The target is a DUF2007 domain-containing protein from Christensenella, possibly just one domain of it: MIPCRRQEILKTPSVQKFSEVKNFLASKQILCDYSIDYRCHTGKCGEMRHLYVRDADYTRACEALRVILGAG

The starting binder is a 126-residue nanobody: QVQLVESGGGLVQAGDSLRLSCAASGRTNIDGPVGWFRQALGKEREFVAVINLFLGNTYYTDSVKGRFTISRDNAKNTVYLQMNSLKPEDTAVYYCARIDAVLDDNPEEEDSYDYWGQGTQVTVSS

Structure prediction before any mutation:
């Protein structure tokens, strides 16, 4: 069985921005997956959050992102 | 898998112009940030400019504002860096890079970038 492909739509160190985008996509019934990388940059370490949608949802997700960006 | 190839570098005189190209190949179905970085001999690699192919917005480091312009072709497979009024301090290896995401808060941070080109040398003689 071939696993479903996914597309990354947001990469952010901000927990607040991550949650806002994830919650907005969820309100549009777009299922999200995520991962967290740990990175050190110039002696400063932190988490980088990656938000994904399924390929089938990519177009709907992008349309929803334009609404968020237009509102802000 | 995305491959990035820079071109257009060379040796020029101060005050001259150059246009760098960054061609992408492979699976580039995400419209997101594409940036230019540069590294002068003995220095850390530094951010130059970024365009977000999804948003169309651009952002520049202060030292190049008004002199450099980042743009894209209609097919969105090539990103350009037009460099005008070149100075000897612009001498560096220029790299293009791509973030494999639609949005990224920190496109000026090199750690945000997933794919890098091999670089093209720009040398500006006085």
């Amino acid at each position: 069985m071939i696993p479903c492909r996914r597309q990354e739509i947001l990469k952010t160190p901000s927990v607040q921005k991550f949650s806002e985008v994830k919650n907005f996509l969820a309100s549009k019934q777009i299922l999200c997956d995520y991962s967290i990388d740990y990175r050190c940059h110039t002696g400063k370490c932190g988490e980088m959050r990656h938000l994904y949608v399924r390929d089938a949802d990519y177009t709907r997700a992008c349309e929803a992102l334009r609404v968020i960006l237009g509102a802000g | 898998q995305v491959q990035l190839v820079e071109s257009g570098g060379g040796l020029v005189q101060a005050g001259d112009s150059l246009r760098l190209s960054c061609a992408a190949s492979g699976r580039t179905n995400i419209d997101g940030p594409v940036g230019w970085f540069r590294q002068a001999l003995g220095k850390e690699r530094e951010f130059v400019a970024v365009i977000n192919l999804f948003l169309g917005n651009t952002y520049y480091t202060d030292s190049v504002k008004g002199r450099f312009t980042i743009s894209r072709d209609n097919a969105k497979n090539t990103v350009y860096l037009q460099m005008n009024s070149l100075k000897p301090e612009d001498t560096a290896v220029y790299y293009c890079a791509r973030i494999d995401a639609v949005l990224d808060d920190n496109p000026e941070e090199e750690d945000s970038y997933d794919y890098w080109g091999q670089g093209t040398q720009v040398t500006v003689s006085s």

Numbering runs sequentially along each chain, with no antibody scheme applied. The site combines a target strand, Gln7 to Thr12, with a helical face carrying Tyr58, Cys62, Leu65, Arg66 and Leu69. The binder's CDR3 pairs with the strand through the backbones of Val102, Leu103 and Asp105, while Phe54 and Leu55 in CDR2 lie against the helix. CDR1 sits near target Arg5, Gln7 and Tyr58. All structures and binding effects here are computed, not measured.

The first mutant is Asn29Asp+Ile30Thr, and its predicted affinity worsens. In the starting CDR1, Asn29 grazes target Gln7 and Tyr58, and Ile30 rests against Gln7. The mutant has no reliable modelled pose, so its contacts can't be read. Either the added charge or the reduced hydrophobic surface could be responsible, and the starting design remains the current lead.

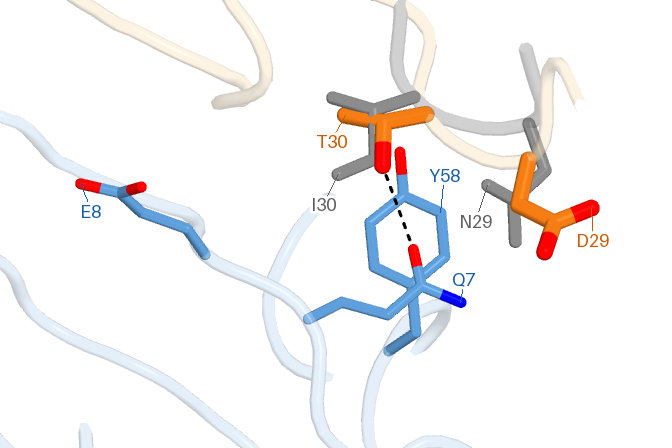
Asn29Asp+Ile30Thr, with old side chains in gray, new ones in orange, and target Gln7, Glu8 and Tyr58 in blue. These views use one predicted model apiece and draw its polar contacts as dashes; some don't hold up in repeat predictions, and the text doesn't count them.

The Ala101Gly variant shows poorer predicted binding. Ala101 in CDR3 sits against target Glu8 and Lys11, and the glycine version cannot be placed with confidence. Removing the methyl group probably costs packing and loosens the backbone just where strand pairing begins.

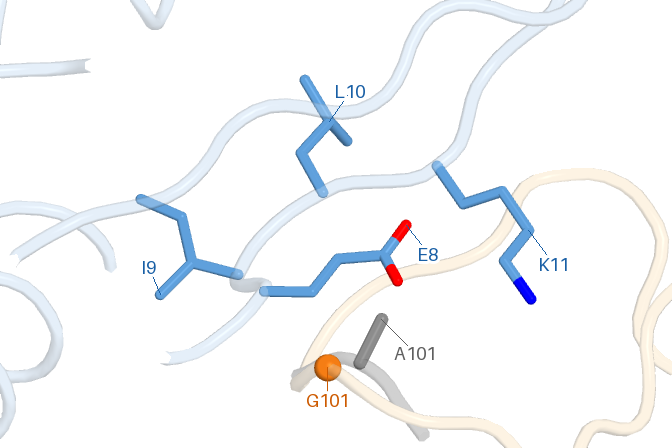
Ala101Gly beside target Glu8, Ile9, Leu10 and Lys11.

For Ala101His+Asn106Met, the computed outcome is a loss of binding. The imidazole may be too bulky for alanine's place against target Glu8 and Lys11. However, Asn106, a CDR3 residue that only brushes target Pro13, changes too, and there is no dependable structure to help assign blame.

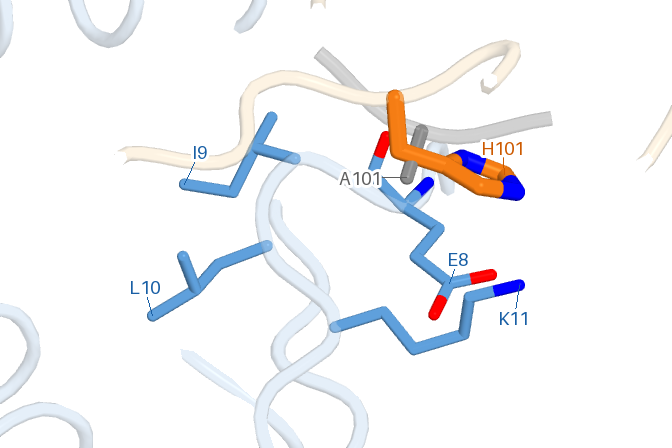
Ala101His with the target strand from Glu8 to Lys11.

Introduced into this binder, Asn29Phe+Ala101Ser is predicted to be about neutral. Ser101 keeps the packing against target Glu8, loses that against Lys11, and hydrogen bonds to the backbone of Leu10. Phe29 finds no lasting contact where asparagine had only faint ones. A small polar residue seems acceptable at 101, but neither change is kept.

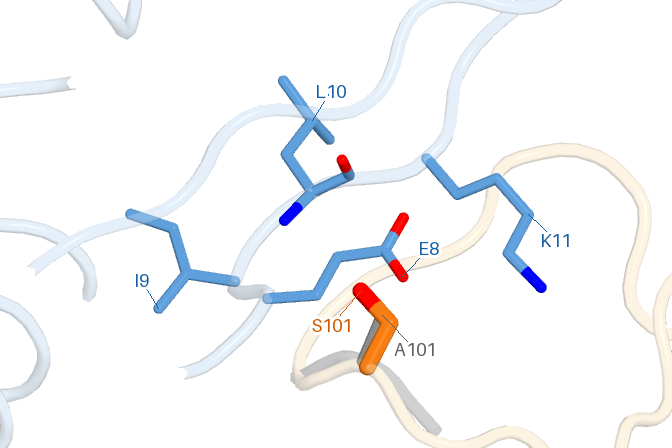
Ala101Ser near target Glu8, Leu10 and Lys11.

Arg27Trp+Phe54Ser comes out unfavorable for modelled binding. In the current lead, Arg27 of CDR1 is near the like-charged target Arg5, and Phe54 covers target Cys62, Leu65 and Arg66. The mutant's placement is uncertain. Stripping a hydrophobic side chain off the helix is a plausible cause, although the tryptophan may contribute.

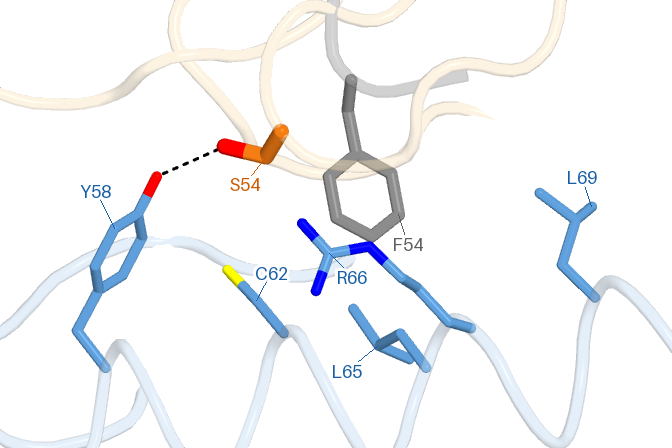
Phe54Ser facing target Cys62, Leu65, Arg66 and Leu69.

Here is the call for Ala101Ile: predicted binding is down. No convincing pose replaces the one with alanine against target Glu8 and Lys11. With glycine also worse and serine apparently tolerated, the likely explanation is that this position needs a small side chain and lacks room for a branched one.

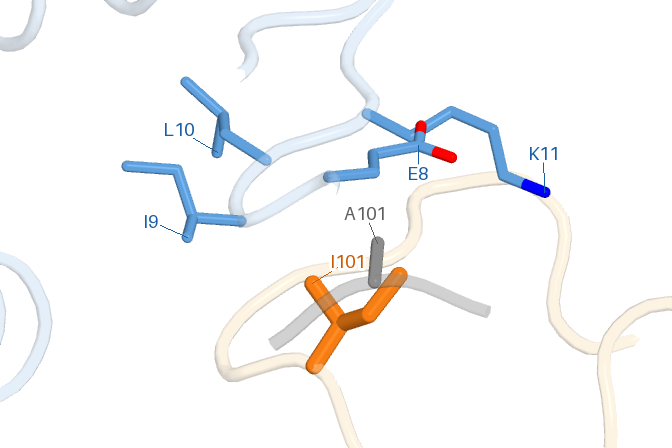
Ala101Ile alongside target Glu8 through Lys11.

Next is Val102Asp, and expected affinity drops. Val102 makes backbone hydrogen bonds with target Glu8 and Ile9 while tucking its side chain among Ile9, Tyr58 and Leu65. The aspartate version yields no trustworthy complex. Burying a carboxylate in such hydrophobic surroundings would mean shedding its water with little in return.

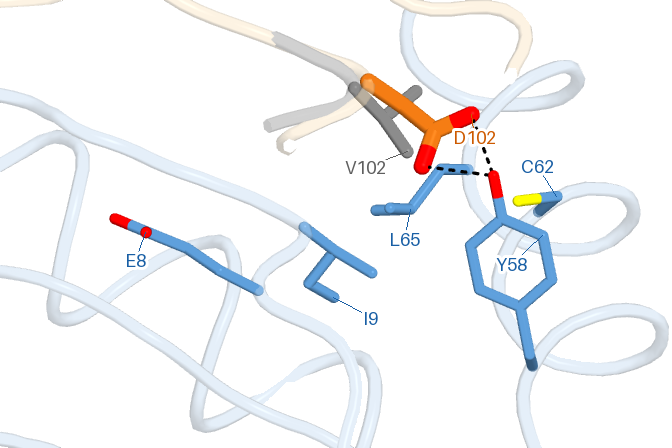
Val102Asp among target Ile9, Tyr58, Cys62 and Leu65.

The Arg27His variant shows essentially unchanged binding in the prediction. Histidine removes the close approach of two positive charges at target Arg5 but makes no steady contact of its own. That repulsion apparently costs little, and the current lead keeps Arg27.

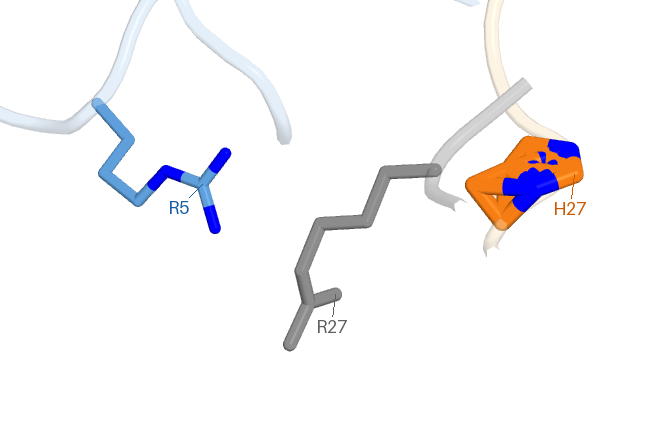
Arg27His near target Arg5.

The outcome of Ala101Asp+Asp104Gln+Asn106Tyr is a loss of predicted binding. Beforehand, Ala101 and Asp104 both lean on target Lys11 and Asn106 skims Pro13, while afterward the pose is unresolved. Aspartate at 101 would put a negative charge beside target Glu8, a reasonable suspect, but this mutant cannot separate its changes.

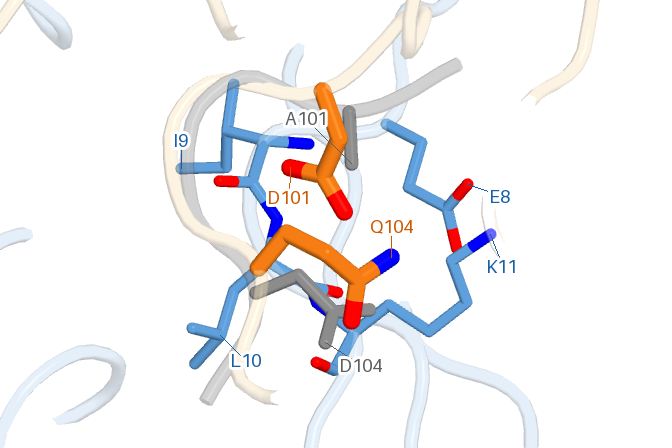
Ala101Asp+Asp104Gln along target Glu8, Ile9, Leu10 and Lys11.

Put into CDR3, Asp111Asn+Ser112His is roughly neutral for computed binding. Residue 111 trades a hydrogen bond to target His41 for packing against it. His112 retains the backbone hydrogen bond to target Lys11 and adds packing there. Elsewhere, binder Asp31 gains a hydrogen bond to target Tyr58, and binder Ile30 leaves Gln7. The exchanges seem to cancel, and the pair is not kept.

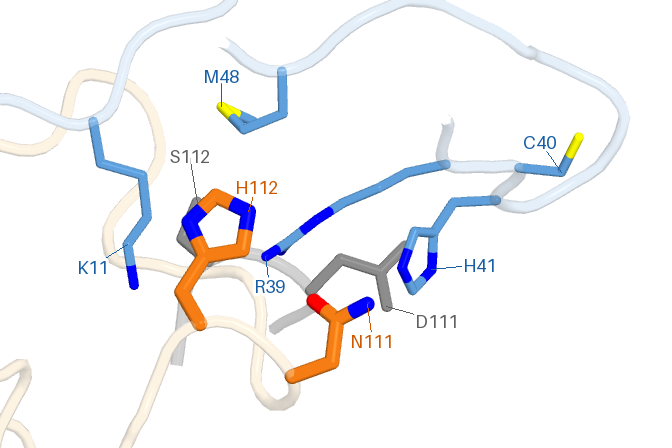
Asp111Asn+Ser112His with target Lys11, Cys40, His41 and Met48.

Val102Ile+Asp104Ser+Asp114Asn is predicted to be unfavorable against this target. The changes enlarge the side chain that fits among target Ile9, Tyr58 and Leu65, and remove two CDR3 acids from around target Lys11, including the salt-bridging Asp114. Crowding and lost charge pairing are both possible, with no reliable pose to distinguish them.

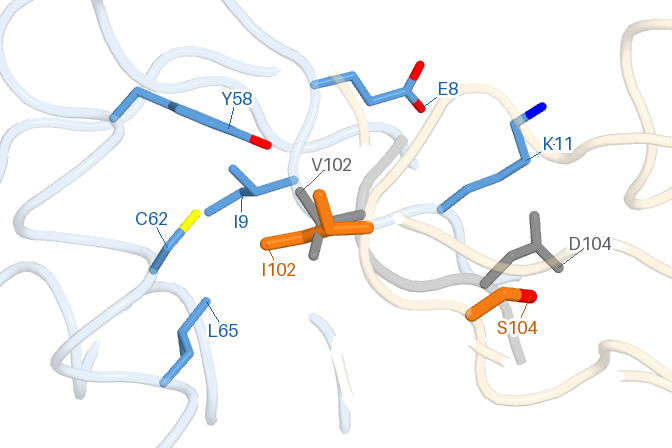
Val102Ile+Asp104Ser near target Ile9, Lys11, Tyr58 and Leu65.

The call for Leu55Tyr is that modelled binding stays flat. Tyrosine keeps leucine's contact with target Leu69, reaches Arg66 and hydrogen bonds to the backbone of Cys62. Binder Phe54, Ala101 and Val102 pick up target Glu63, Leu10 and Cys62, respectively. However, Phe54 and Val102 both lose target Leu65, and Ile30 loses Gln7. The ring seems to rearrange the packing without improving it, so Leu55 stays.

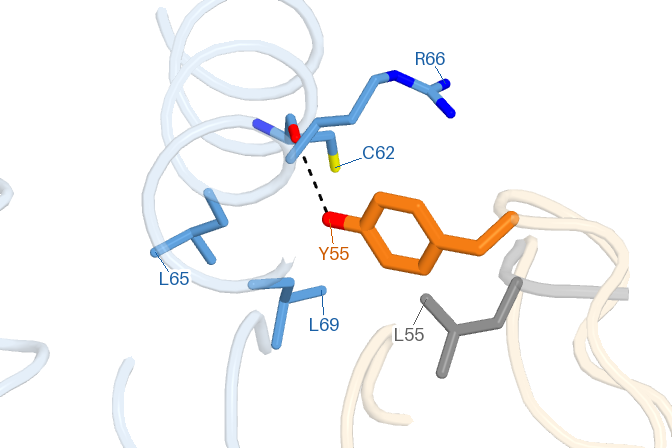
Leu55Tyr against target Cys62, Leu65, Arg66 and Leu69.

With Asn29Ser, predicted affinity is maintained. Glancing contacts with target Gln7 and Tyr58 give way to a backbone hydrogen bond to Tyr58. A new hydrogen bond may add little when water could satisfy the same groups. The current lead is still the starting design.

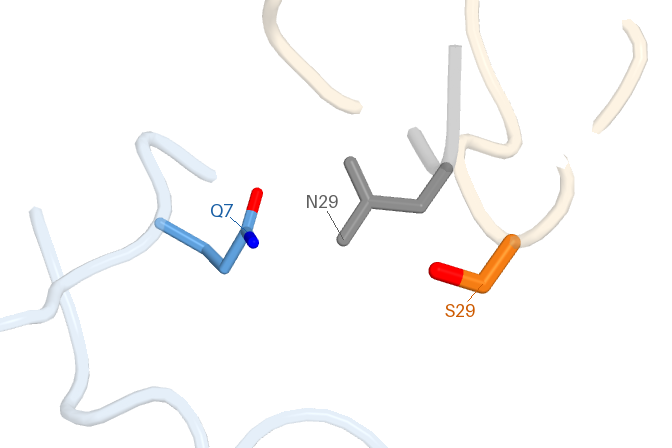
Asn29Ser beside target Gln7.

The Phe54Tyr+Ala101Phe+Leu103Met variant shows far poorer predicted binding. Leu103 normally pairs with the backbone of target Ile9 and Lys11 and nestles against Leu10, Leu65 and Leu69. Phe54 lies on the helix and Ala101 on the strand, so both surfaces are altered at once, and no credible pose emerges. A ring at 101 fits the earlier trouble with bulk there, but the large loss can't be pinned on it alone.

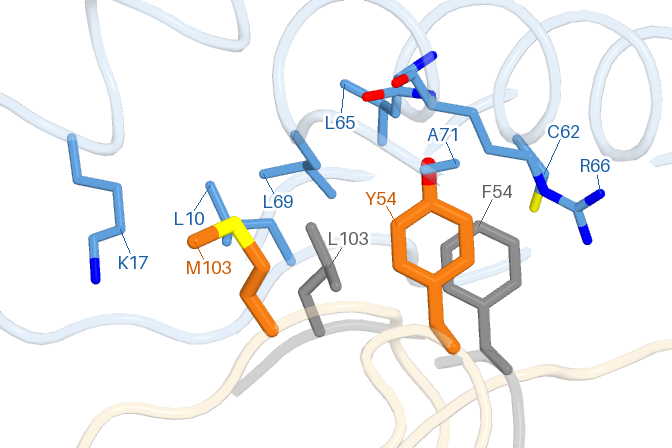
Phe54Tyr+Leu103Met with target Leu10, Cys62, Leu65, Arg66 and Leu69.

For Ile30Leu+Asp31Ala+Asp105Asn, the expected result is weaker engagement of the target. Besides pairing with the backbone of target Lys11, Asp105 hydrogen bonds to Thr12, touches Pro13 and forms a salt bridge with Lys17. Asparagine cannot supply that charge, which may explain the loss. The mutant's pose is uncertain, though, and the CDR1 changes beside target Gln7 and Tyr58 could also matter.

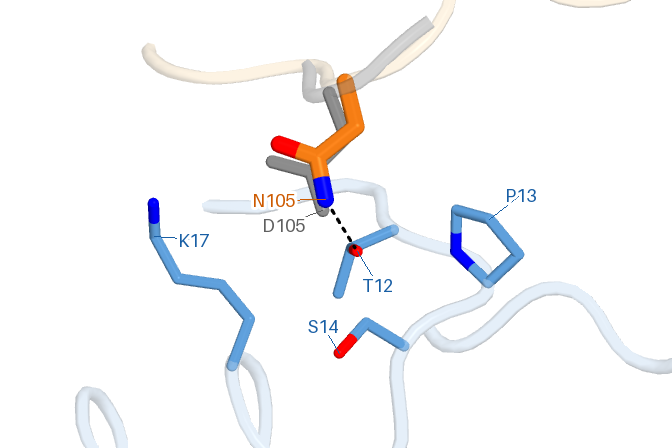
Asp105Asn next to target Thr12, Pro13, Ser14 and Lys17.

Introduced alone, Asn106Tyr is an improvement for predicted binding. Where asparagine hardly reaches target Pro13, the ring lies against both Pro13 and Met48, nonpolar partners that suit an aromatic face. Binder Asp104 also gains a salt bridge with target Lys11, and binder Glu109 settles against His41 as Asp111 loses its hydrogen bond there. This mutant becomes the current lead. The same tyrosine appeared in a losing mutant with Ala101Asp+Asp104Gln, so those companions evidently masked a useful change.

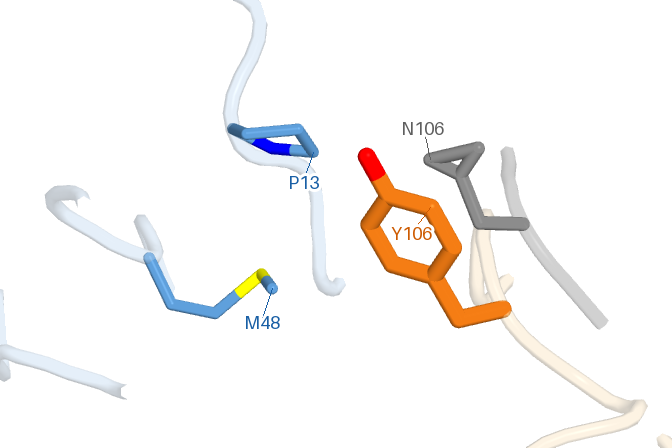
Asn106Tyr with target Pro13 and Met48.

On that background, Asp31Asn+Phe54Leu is computed to be favorable. In the current lead, Asp31 hydrogen bonds to target Tyr58, and Asn31 keeps that interaction while adding a backbone hydrogen bond to the same residue. Leu54 preserves phenylalanine's packing with target Cys62, Leu65 and Arg66, along with its backbone hydrogen bond to Arg66. Binder Leu55 now reaches Arg66, and Val102 reaches Cys62. The smaller leucine may let its neighbors sit closer, but neither change is tested alone. Both are carried forward.

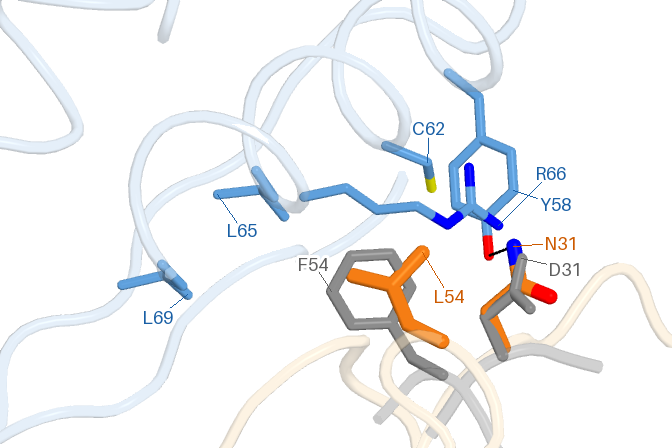
Asp31Asn+Phe54Leu along target Tyr58, Cys62, Leu65, Arg66 and Leu69.

Here is the call for Asp104Ala+Pro107Leu+Glu109Asp: predicted binding is up. The shorter Asp109 stays against target His41, adds a hydrogen bond to it, and bonds to the backbone of Thr42 in place of glutamate's bond to that residue. Binder Ser112 also gains a hydrogen bond to His41, and Leu55 picks up target Leu69. Ala104 gives up the salt bridge and most of the contact with target Lys11, while position 107 has no steady contact before or after. A better polar fit around His41 may outweigh the lost bridge, though the contacts don't explain any role for Leu107. All three changes join the current lead.

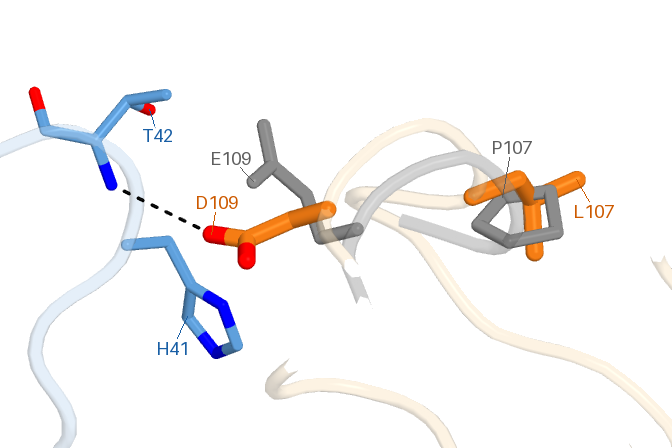
Pro107Leu+Glu109Asp with target His41 and Thr42.

With the reversion Tyr106Asn, predicted affinity holds about level. Tyrosine's packing against target Pro13, His41 and Met48 disappears, and asparagine makes no lasting contact. Binder Asp105 loses its backbone pairing with target Lys11, and Asp109 loses its His41 packing and Thr42 bond, while Asp111 regains a hydrogen bond to His41. These contacts don't explain the even result, although the intervening changes may have made the ring less necessary. The current lead keeps Tyr106.

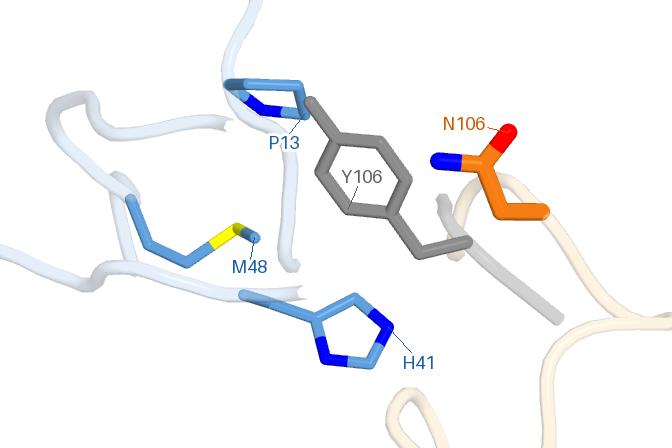
Tyr106Asn beside target Pro13, His41 and Met48.

The best design overall carries Asp31Asn+Phe54Leu+Asp104Ala+Asn106Tyr+Pro107Leu+Glu109Asp. It is predicted to bind far better than the start, with moderate confidence in the modelled interface.

Its sequence is: QVQLVESGGGLVQAGDSLRLSCAASGRTNINGPVGWFRQALGKEREFVAVINLLLGNTYYTDSVKGRFTISRDNAKNTVYLQMNSLKPEDTAVYYCARIDAVLADYLEDEDSYDYWGQGTQVTVSS

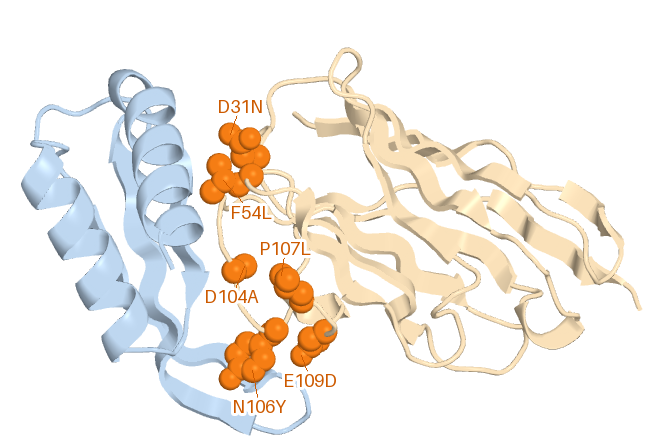
The final complex, with the target in pale blue, the binder in pale orange, and side chains that differ from the start as orange spheres.

For this target, the predictions favor a CDR3 that pairs with the strand from Glu8 to Lys11 and directs hydrophobic side chains, Val102 and Leu103, between that strand and the helix. Binder position 101 prefers a small side chain, alanine or perhaps serine. Asp105 and Asp114 supply charge partners for target Lys17 and Lys11, though each is only ever replaced alongside other changes. The acid at 104 is dispensable in the final combination.

Around that core, the favored design covers the target helix with leucines at 54 and 55, and offers hydrogen bonds from Asn31 to target Tyr58 and from Asp109 to target His41 and Thr42. Tyrosine at 106 helps when first placed against target Pro13 and Met48, but is nearly interchangeable with asparagine in the final background. Binder positions 27 and 29 tolerate some substitutions without gaining from them. The predictions argue against glycine or bulk at 101 and a negative charge at 102 and, less directly, against an acid at 101 or a small polar residue at 54.